# Fitting a minibinder to a DUF1436 protein

The surface this binder covers is a patch of short helices and loops, mixing aromatic and charged side chains. It belongs to a DUF1436 domain-containing protein from Enterobacterales.

Target sequence, possibly a single domain: MQKYDAIIYEFGDKYFIIQRSKQEKRHAESASENVALTAVLPTNVDITTLGKEALTAIDNYGLVDPAYDPWELKELRKQLCGWVGARSYTGLIKNCRIVLLYKDFDEEKIKVIPFDNHNIKAWESMMNDEIIVLPIDATIDDIGAAIDKAFSISTYHPERKNK

Starting binder, 81 residues: HLPFKEAIEIGKEKLPHLSEDQIEDILFLTIVYMQKVEDMEDDGDEDDEVTEDEFVEEVHKQFKLPVTKDDVREALAIVRQ

The two are predicted to dock like this:
């Protein structure tokens, strides 16, 4: 099954669009790792620009080989924090929203997936009931609008308990 | 910490009922989640503390049978060496 993906973090009134690659040594189902920051956009960006930059990130999938060793993934998290200006990974996750984009060549679909980031102890998880499904030949504007909608649906960690 | 290749070799011995792919996946995800927990502990919010039972549950969610919560506990013991 061939899939490309990209991920977008909403943090500090900006979208950070991240190129991903298949983890080289994972032999099970494909896993992806964040490998490059490709665009930084204000959250009030027009949907055409948003869709264009998201597609560019997806189409660059797999052009940079990620580290396989899971102990080295800590360095990738530090790099992500540096790109977005977060003090720590926990600080980022507590204060961001996440959207994942899949381009599924077998199903011929683009899936725009909002994340539930509510529980800091849990894996950041797909909101499977809220996936926006587009045809693989969807327009740039359709993709940008779907991303905008997915961010309106996604959740982030609420204010700290007893906040 | 224990190098990942060495953890896999110990996993083959301790979890012989799992395939090599399952052993690699359980150890990989255990390490990744451990790093998330360590980052949360460094943040210093006591409400974000993760118990071993919570740890095991979160990692186990990523697997189907025959991988059990006890298999995850064993993976955690291996990576803590």
């Amino acid at each position: 099954m061939q899939k490309y993906d990209a991920i977008i973090y909403e943090f500090g009134d900006k979208y950070f669009i991240i190129q991903r690659s298949k983890q080289e040594k994972r032999h099970a189902e494909s896993a992806s790792e964040n490998v490059a920051l490709t665009a930084v956009l204000p959250t009030n960006v027009d949907i055409t620009t948003l869709g264009k930059e998201a597609l560019t990130a997806i189409d660059n999938y797999g052009l940079v080989d990620p580290a396989y060793d899971p102990w080295e993934l800590k360095e990738l998290r530090k790099q992500l924090c540096g790109w977005v200006g977060a003090r720590s990974y926990t600080g980022l996750i507590k204060n961001c929203r996440i959207v994942l984009l899949y381009k599924d060549f077998d199903e011929e679909k683009i899936k725009v997936i909002p994340f539930d980031n509510h529980n800091i102890k849990a894996w950041e998880s797909m909101m499977n009931d809220e996936i926006i499904v587009l045809p693989i030949d969807a327009t740039i504007d359709d993709i940008g609008a779907a991303i905008d909608k997915a961010f309106s649906i996604s959740t982030y960690h609420p204010e700290r308990k007893n906040k | 910490h224990l190098p990942f290749k060495e953890a896999i070799e110990i996993g083959k011995e301790k979890l012989p009922h799992l395939s090599e792919d399952q052993i690699e996946d359980i150890l990989f995800l255990t390490i990744v989640y451990m790093q998330k927990v360590e980052d949360m502990e460094d943040d210093g919010d006591e409400d974000d503390e993760v118990t071993e039972d919570e740890f095991v549950e979160e990692v186990h969610k990523q697997f189907k049978l025959p991988v059990t919560k006890d298999d995850v506990r064993e993976a955690l013991a291996i990576v803590r060496q």

All structures and binding changes here are computed, not measured. Each design is compared with its parent, the best design so far, and its edits carry forward only where stated. Edited residues always belong to the binder.

## Helix 2 and the target's His27 loop

Problem: Would Phe28 to His, in helix 2, hurt the binder's grip?

Solution: No, predicted binding holds about steady. Phe28 touches the target's Gln23, Arg26, Pro70 and Leu73, while the smaller, more polar histidine keeps only Pro70. That contact may be enough here.

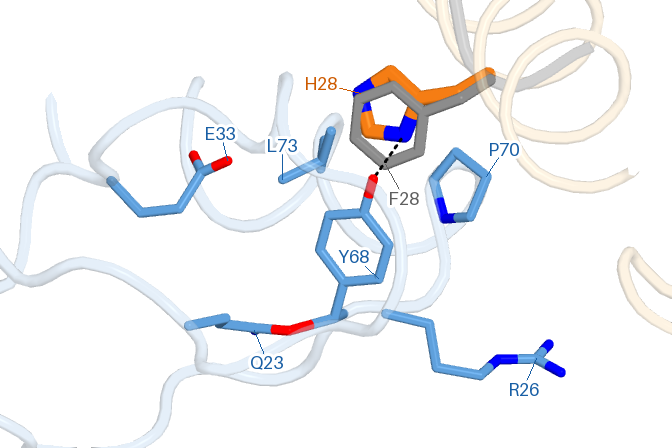
Phe28 to His near the target's Arg26, Pro70 and Leu73, with the old side chain gray, the new one orange and target residues blue. In every panel, a dashed line is a polar contact in that particular model; some don't hold up in repeat predictions, and the text doesn't count them.

Problem: What is the likely effect of Asp25 to Ala with Leu29 to Phe, both in helix 2?

Solution: Likely no real change in predicted binding. Alanine gives up a salt bridge to the target's Arg26, while phenylalanine rests against its Trp123, which leucine only grazes. The effects may cancel, or both may be small.

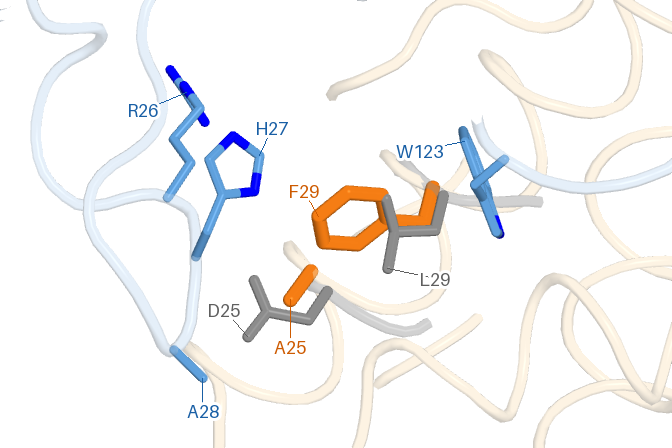
Asp25 to Ala and Leu29 to Phe, with the target's Arg26, His27 and Trp123.

## The middle of helix 2

Problem: Summarise the binding consequence of Gln35 to Ile with Met40 to Ile.

Solution: Enhanced binding is predicted, and this design becomes the parent. Ile35 trades a hydrogen bond to the target's Trp71 backbone for nonpolar contact with Trp71 and Leu73, still touching Lys74. Ile40 keeps the target's Thr90 and Ile120 but leaves Lys121. Compact hydrophobic side chains plausibly suit both spots, though neither edit can be credited alone.

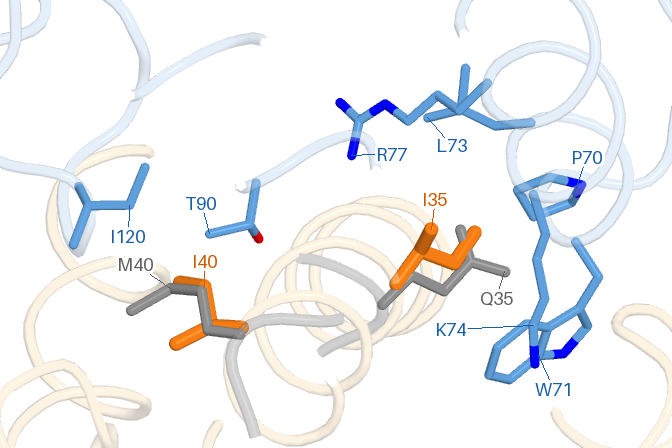
Gln35 to Ile and Met40 to Ile, with the target's Trp71, Leu73, Lys74, Thr90 and Ile120.

Problem: Is Lys36 to Met deleterious to binding?

Solution: Yes, it is predicted to be. Lysine's amine forms a salt bridge with the target's Glu124 and a hydrogen bond to its Ile120 backbone. Uncharged methionine makes neither and simply lies against Lys121, which probably explains the loss.

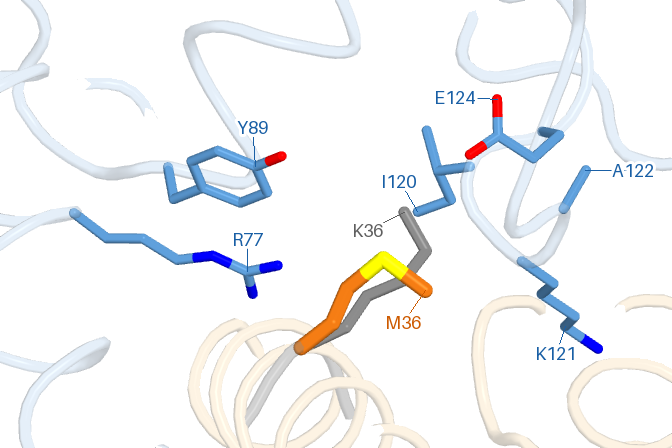
Lys36 to Met, with the target's Ile120, Lys121 and Glu124.

Problem: Predict the direction in which Ile31 to Arg shifts affinity.

Solution: Downward; predicted affinity drops sharply. Isoleucine nestles against the target's Pro70 and Trp71. Arginine gains Leu73 and a hydrogen bond to the Trp71 backbone but leaves Pro70, and the binder's Ile35 loses Trp71. A long, charged side chain seems to unsettle this nonpolar cluster.

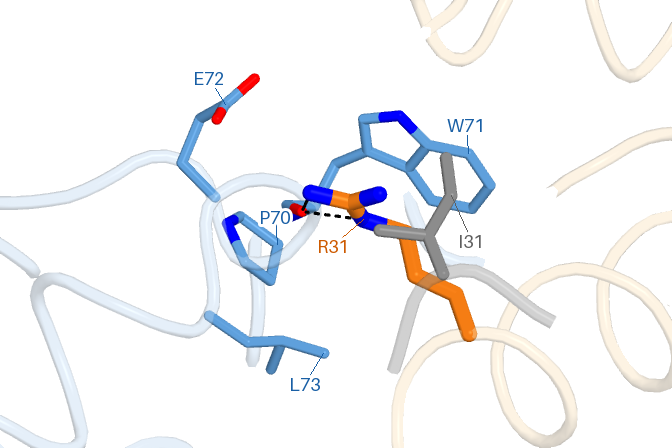
Ile31 to Arg, with the target's Pro70, Trp71 and Leu73.

Problem: Would Phe28 to Met with Glu58 to Asp, in helix 3, hurt the binder's grip?

Solution: Yes, modelled binding weakens greatly. Met28 keeps the target's Pro70 and swaps Lys25 for His27. Asp58, one carbon shorter than glutamate, loses contact with the target's Ala122 and a backbone hydrogen bond to Trp123. Since position 28 tolerates histidine, suspicion falls on Asp58, but the pair cannot settle it.

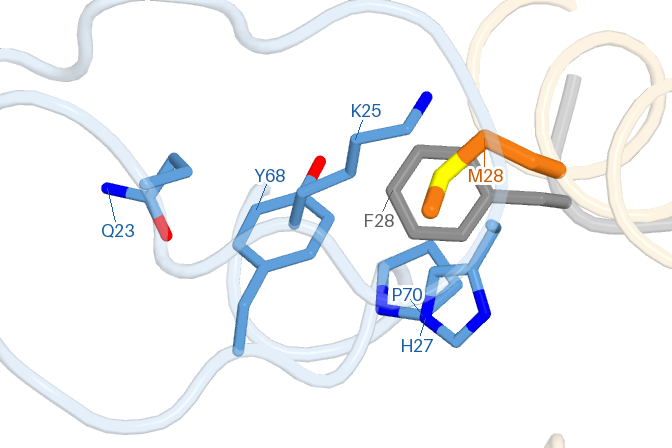
Phe28 to Met, with the target's Lys25, His27 and Pro70.

Problem: What is the likely effect of Ile35 to Trp with Ile40 to Trp?

Solution: Likely a large loss in predicted binding. Trp35 keeps the target's Lys74 but loses Trp71 and Leu73. Trp40 adds contact with Thr90 and Lys121, while the binder's Asp48 parts from the target's Lys94 and Ile120. One or both rings may be too bulky.

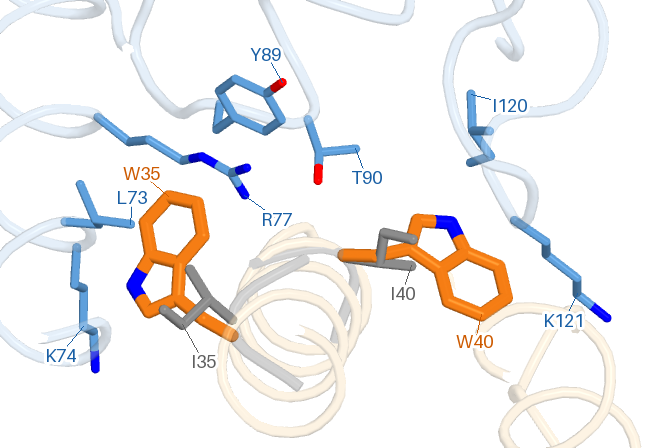
Ile35 to Trp and Ile40 to Trp, with the target's Lys74, Thr90, Ile120 and Lys121.

## Around the target's Thr90 and Lys121

Problem: Summarise the binding consequence of Glu20 to Trp, in helix 2, with Val50 to Tyr, in the following loop.

Solution: Greatly reduced binding is predicted. Position 20 has no lasting target contact either way. Tyr50 touches the target's Lys121, as valine does, and adds a hydrogen bond to its backbone, while the binder's Asp48 loses Ile120. These contacts do not explain so large a drop.

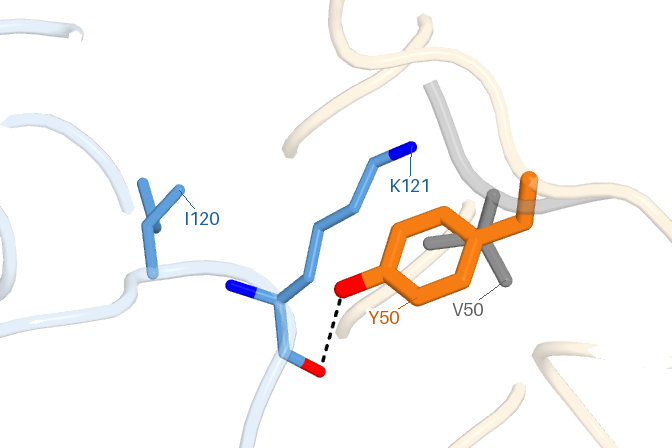
Val50 to Tyr, with the target's Ile120 and Lys121.

Problem: Is Ile35 to Glu with Lys36 to His deleterious to binding?

Solution: Yes, the model finds it so. Glu35 brings charge beside the target's Trp71 and loses Leu73. His36 keeps the Ile120 hydrogen bond and reaches Arg77 and Tyr89 but, like methionine, lacks the Glu124 salt bridge. The binder's Asp39 and Ile40 also lose hydrogen bonds to the target's Thr90. Either edit could be responsible.

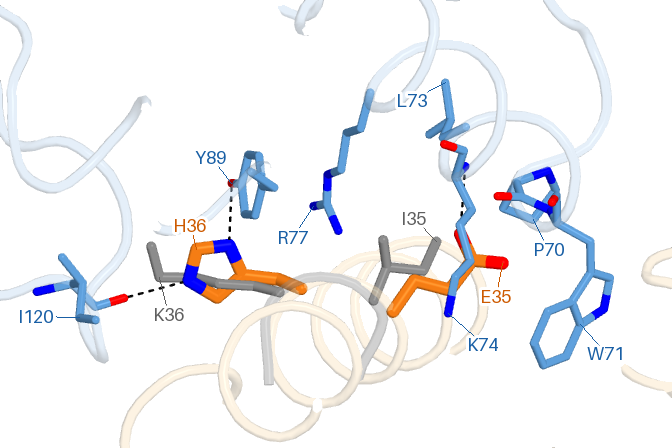
Ile35 to Glu and Lys36 to His, with the target's Trp71, Arg77, Tyr89 and Ile120.

Problem: Predict the direction in which Asp39 to Lys, late in helix 2, shifts affinity.

Solution: Steeply downward, by prediction. Aspartate's carboxylate accepts hydrogen bonds from the backbone and side chain of the target's Thr90. Lysine's amine cannot, leaving only a bond from its own backbone and contact with Tyr89. The binder's Lys36, Asp45 and Glu58 also lose polar contacts, suggesting that Asp39 anchors its surroundings.

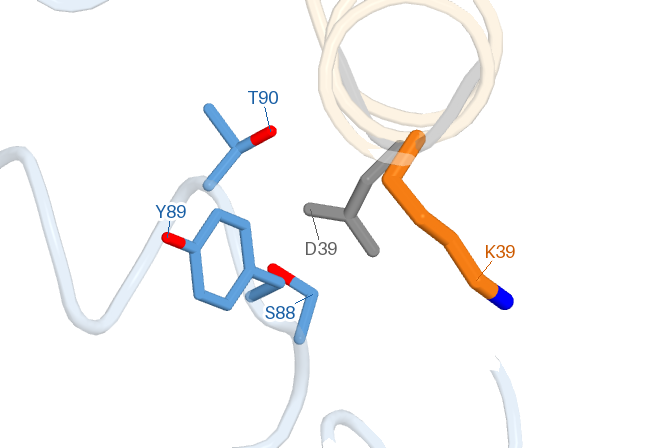
Asp39 to Lys, with the target's Tyr89 and Thr90.

Problem: Would Ile40 to Arg with Glu49 to Tyr, in the loop, hurt the binder's grip?

Solution: Yes, predicted binding falls a long way. Arg40 loses the target's Thr90 and Ile120, and Tyr49 loses a backbone hydrogen bond to Lys121. The binder's Val32 and Tyr33 shed contacts too, suggesting a shifted pose. More positive charge near the target's lysines may contribute.

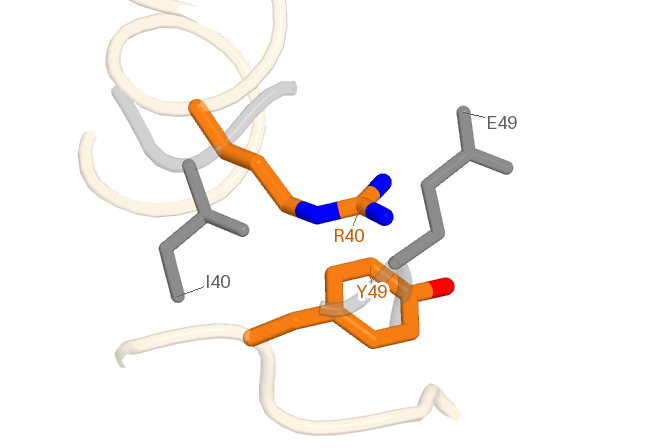
Ile40 to Arg and Glu49 to Tyr, with the old binder laid onto the new pose and no target residue close enough to draw.

Problem: What is the likely effect of Leu2 to Trp, in the N-terminal loop, with Ile40 to Tyr?

Solution: Likely a large loss in modelled binding. Position 2 keeps its backbone hydrogen bond to the target's Trp71. Tyr40, like Trp40, spreads across Thr90, Ile120 and Lys121, and the binder's Asp48 again loses Ile120. Crowding is plausible, although neither ring is tested alone.

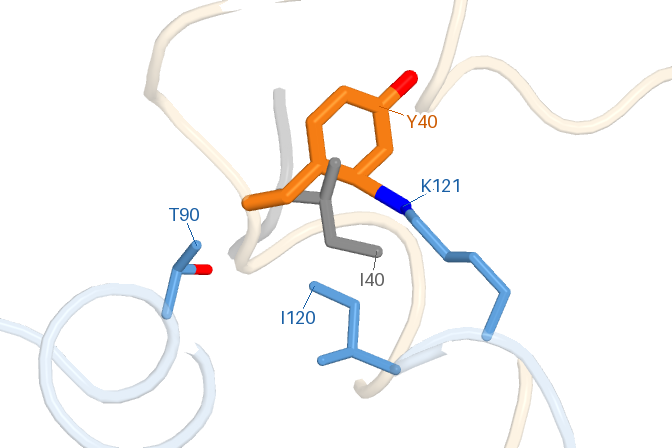
Ile40 to Tyr, with the target's Thr90, Ile120 and Lys121.

## The rim of the interface

Problem: Summarise the binding consequence of Gln62 to Lys, in helix 3.

Solution: Binding is predicted to improve, and this design becomes the parent. Lysine keeps glutamine's contact with the target's Trp123 and also reaches Glu29. A positive charge near that acid may help, though no salt bridge appears. The binder's Glu58 also gains a hydrogen bond to the Trp123 backbone.

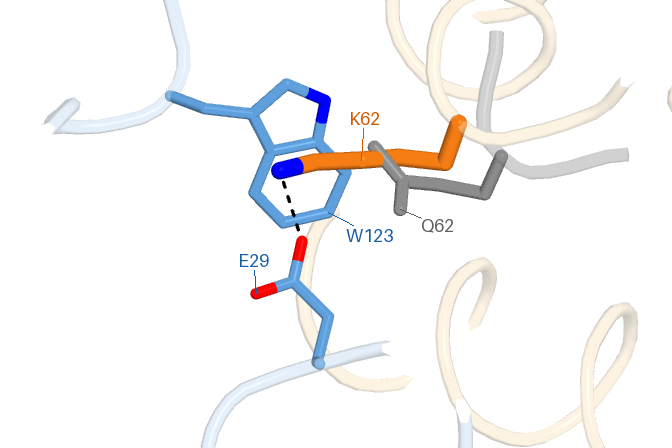
Gln62 to Lys, with the target's Glu29 and Trp123.

Problem: Is Asp43 to Asn, at the end of helix 2, deleterious to binding?

Solution: No, it is predicted to be neutral. Asparagine gives up the target's Thr90 and a salt bridge to Lys94, touching Ser88 instead. The binder's Asp45 and Asp48 still pair with Lys94, perhaps making a third acid dispensable.

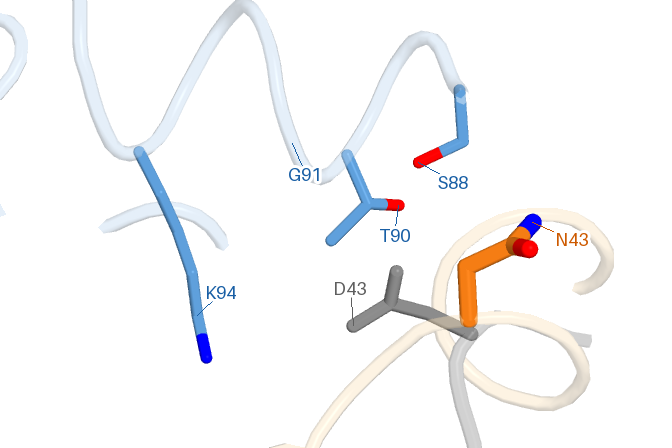
Asp43 to Asn, with the target's Ser88, Thr90 and Lys94.

Problem: Predict the direction in which Asp25 to His shifts affinity.

Solution: Neither direction; expected affinity is about unchanged. In this parent Asp25 leans on the target's His27, and histidine does the same. With the earlier alanine design, this suggests a tolerant position.

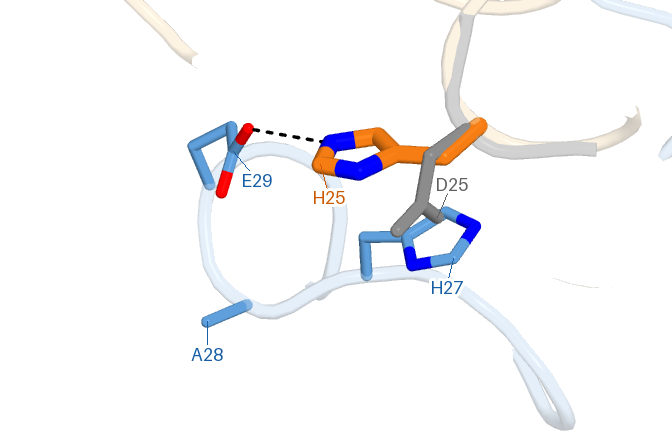
Asp25 to His, with the target's His27, Ala28 and Glu29.

## What this target wants

The best design carries Gln35 to Ile, Met40 to Ile and Gln62 to Lys. It is predicted to bind far better than the start, with a confidently modelled interface.

Final binder: HLPFKEAIEIGKEKLPHLSEDQIEDILFLTIVYMIKVEDIEDDGDEDDEVTEDEFVEEVHKKFKLPVTKDDVREALAIVRQ

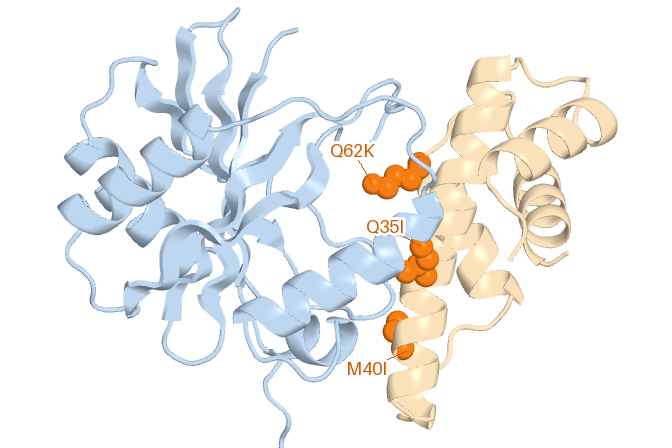
The final complex, with the target pale blue, the binder pale orange and side chains that differ from the start as orange spheres.

The predictions favor compact hydrophobic side chains at binder positions 31 and 35, against the target's Trp71, and at 40, against its Ile120. They favor Lys36 facing the target's Glu124, Asp39 bonded to its Thr90, and Lys62 beside its Glu29 and Trp123. Glutamate looks the safer choice at 58, while binder positions 25, 28 and 43 tolerate some change.

They disfavor arginine at 31, methionine at 36 and charge reversal at 39. Large rings or charges at 35 and 40 also look best avoided, though that evidence comes only from paired edits.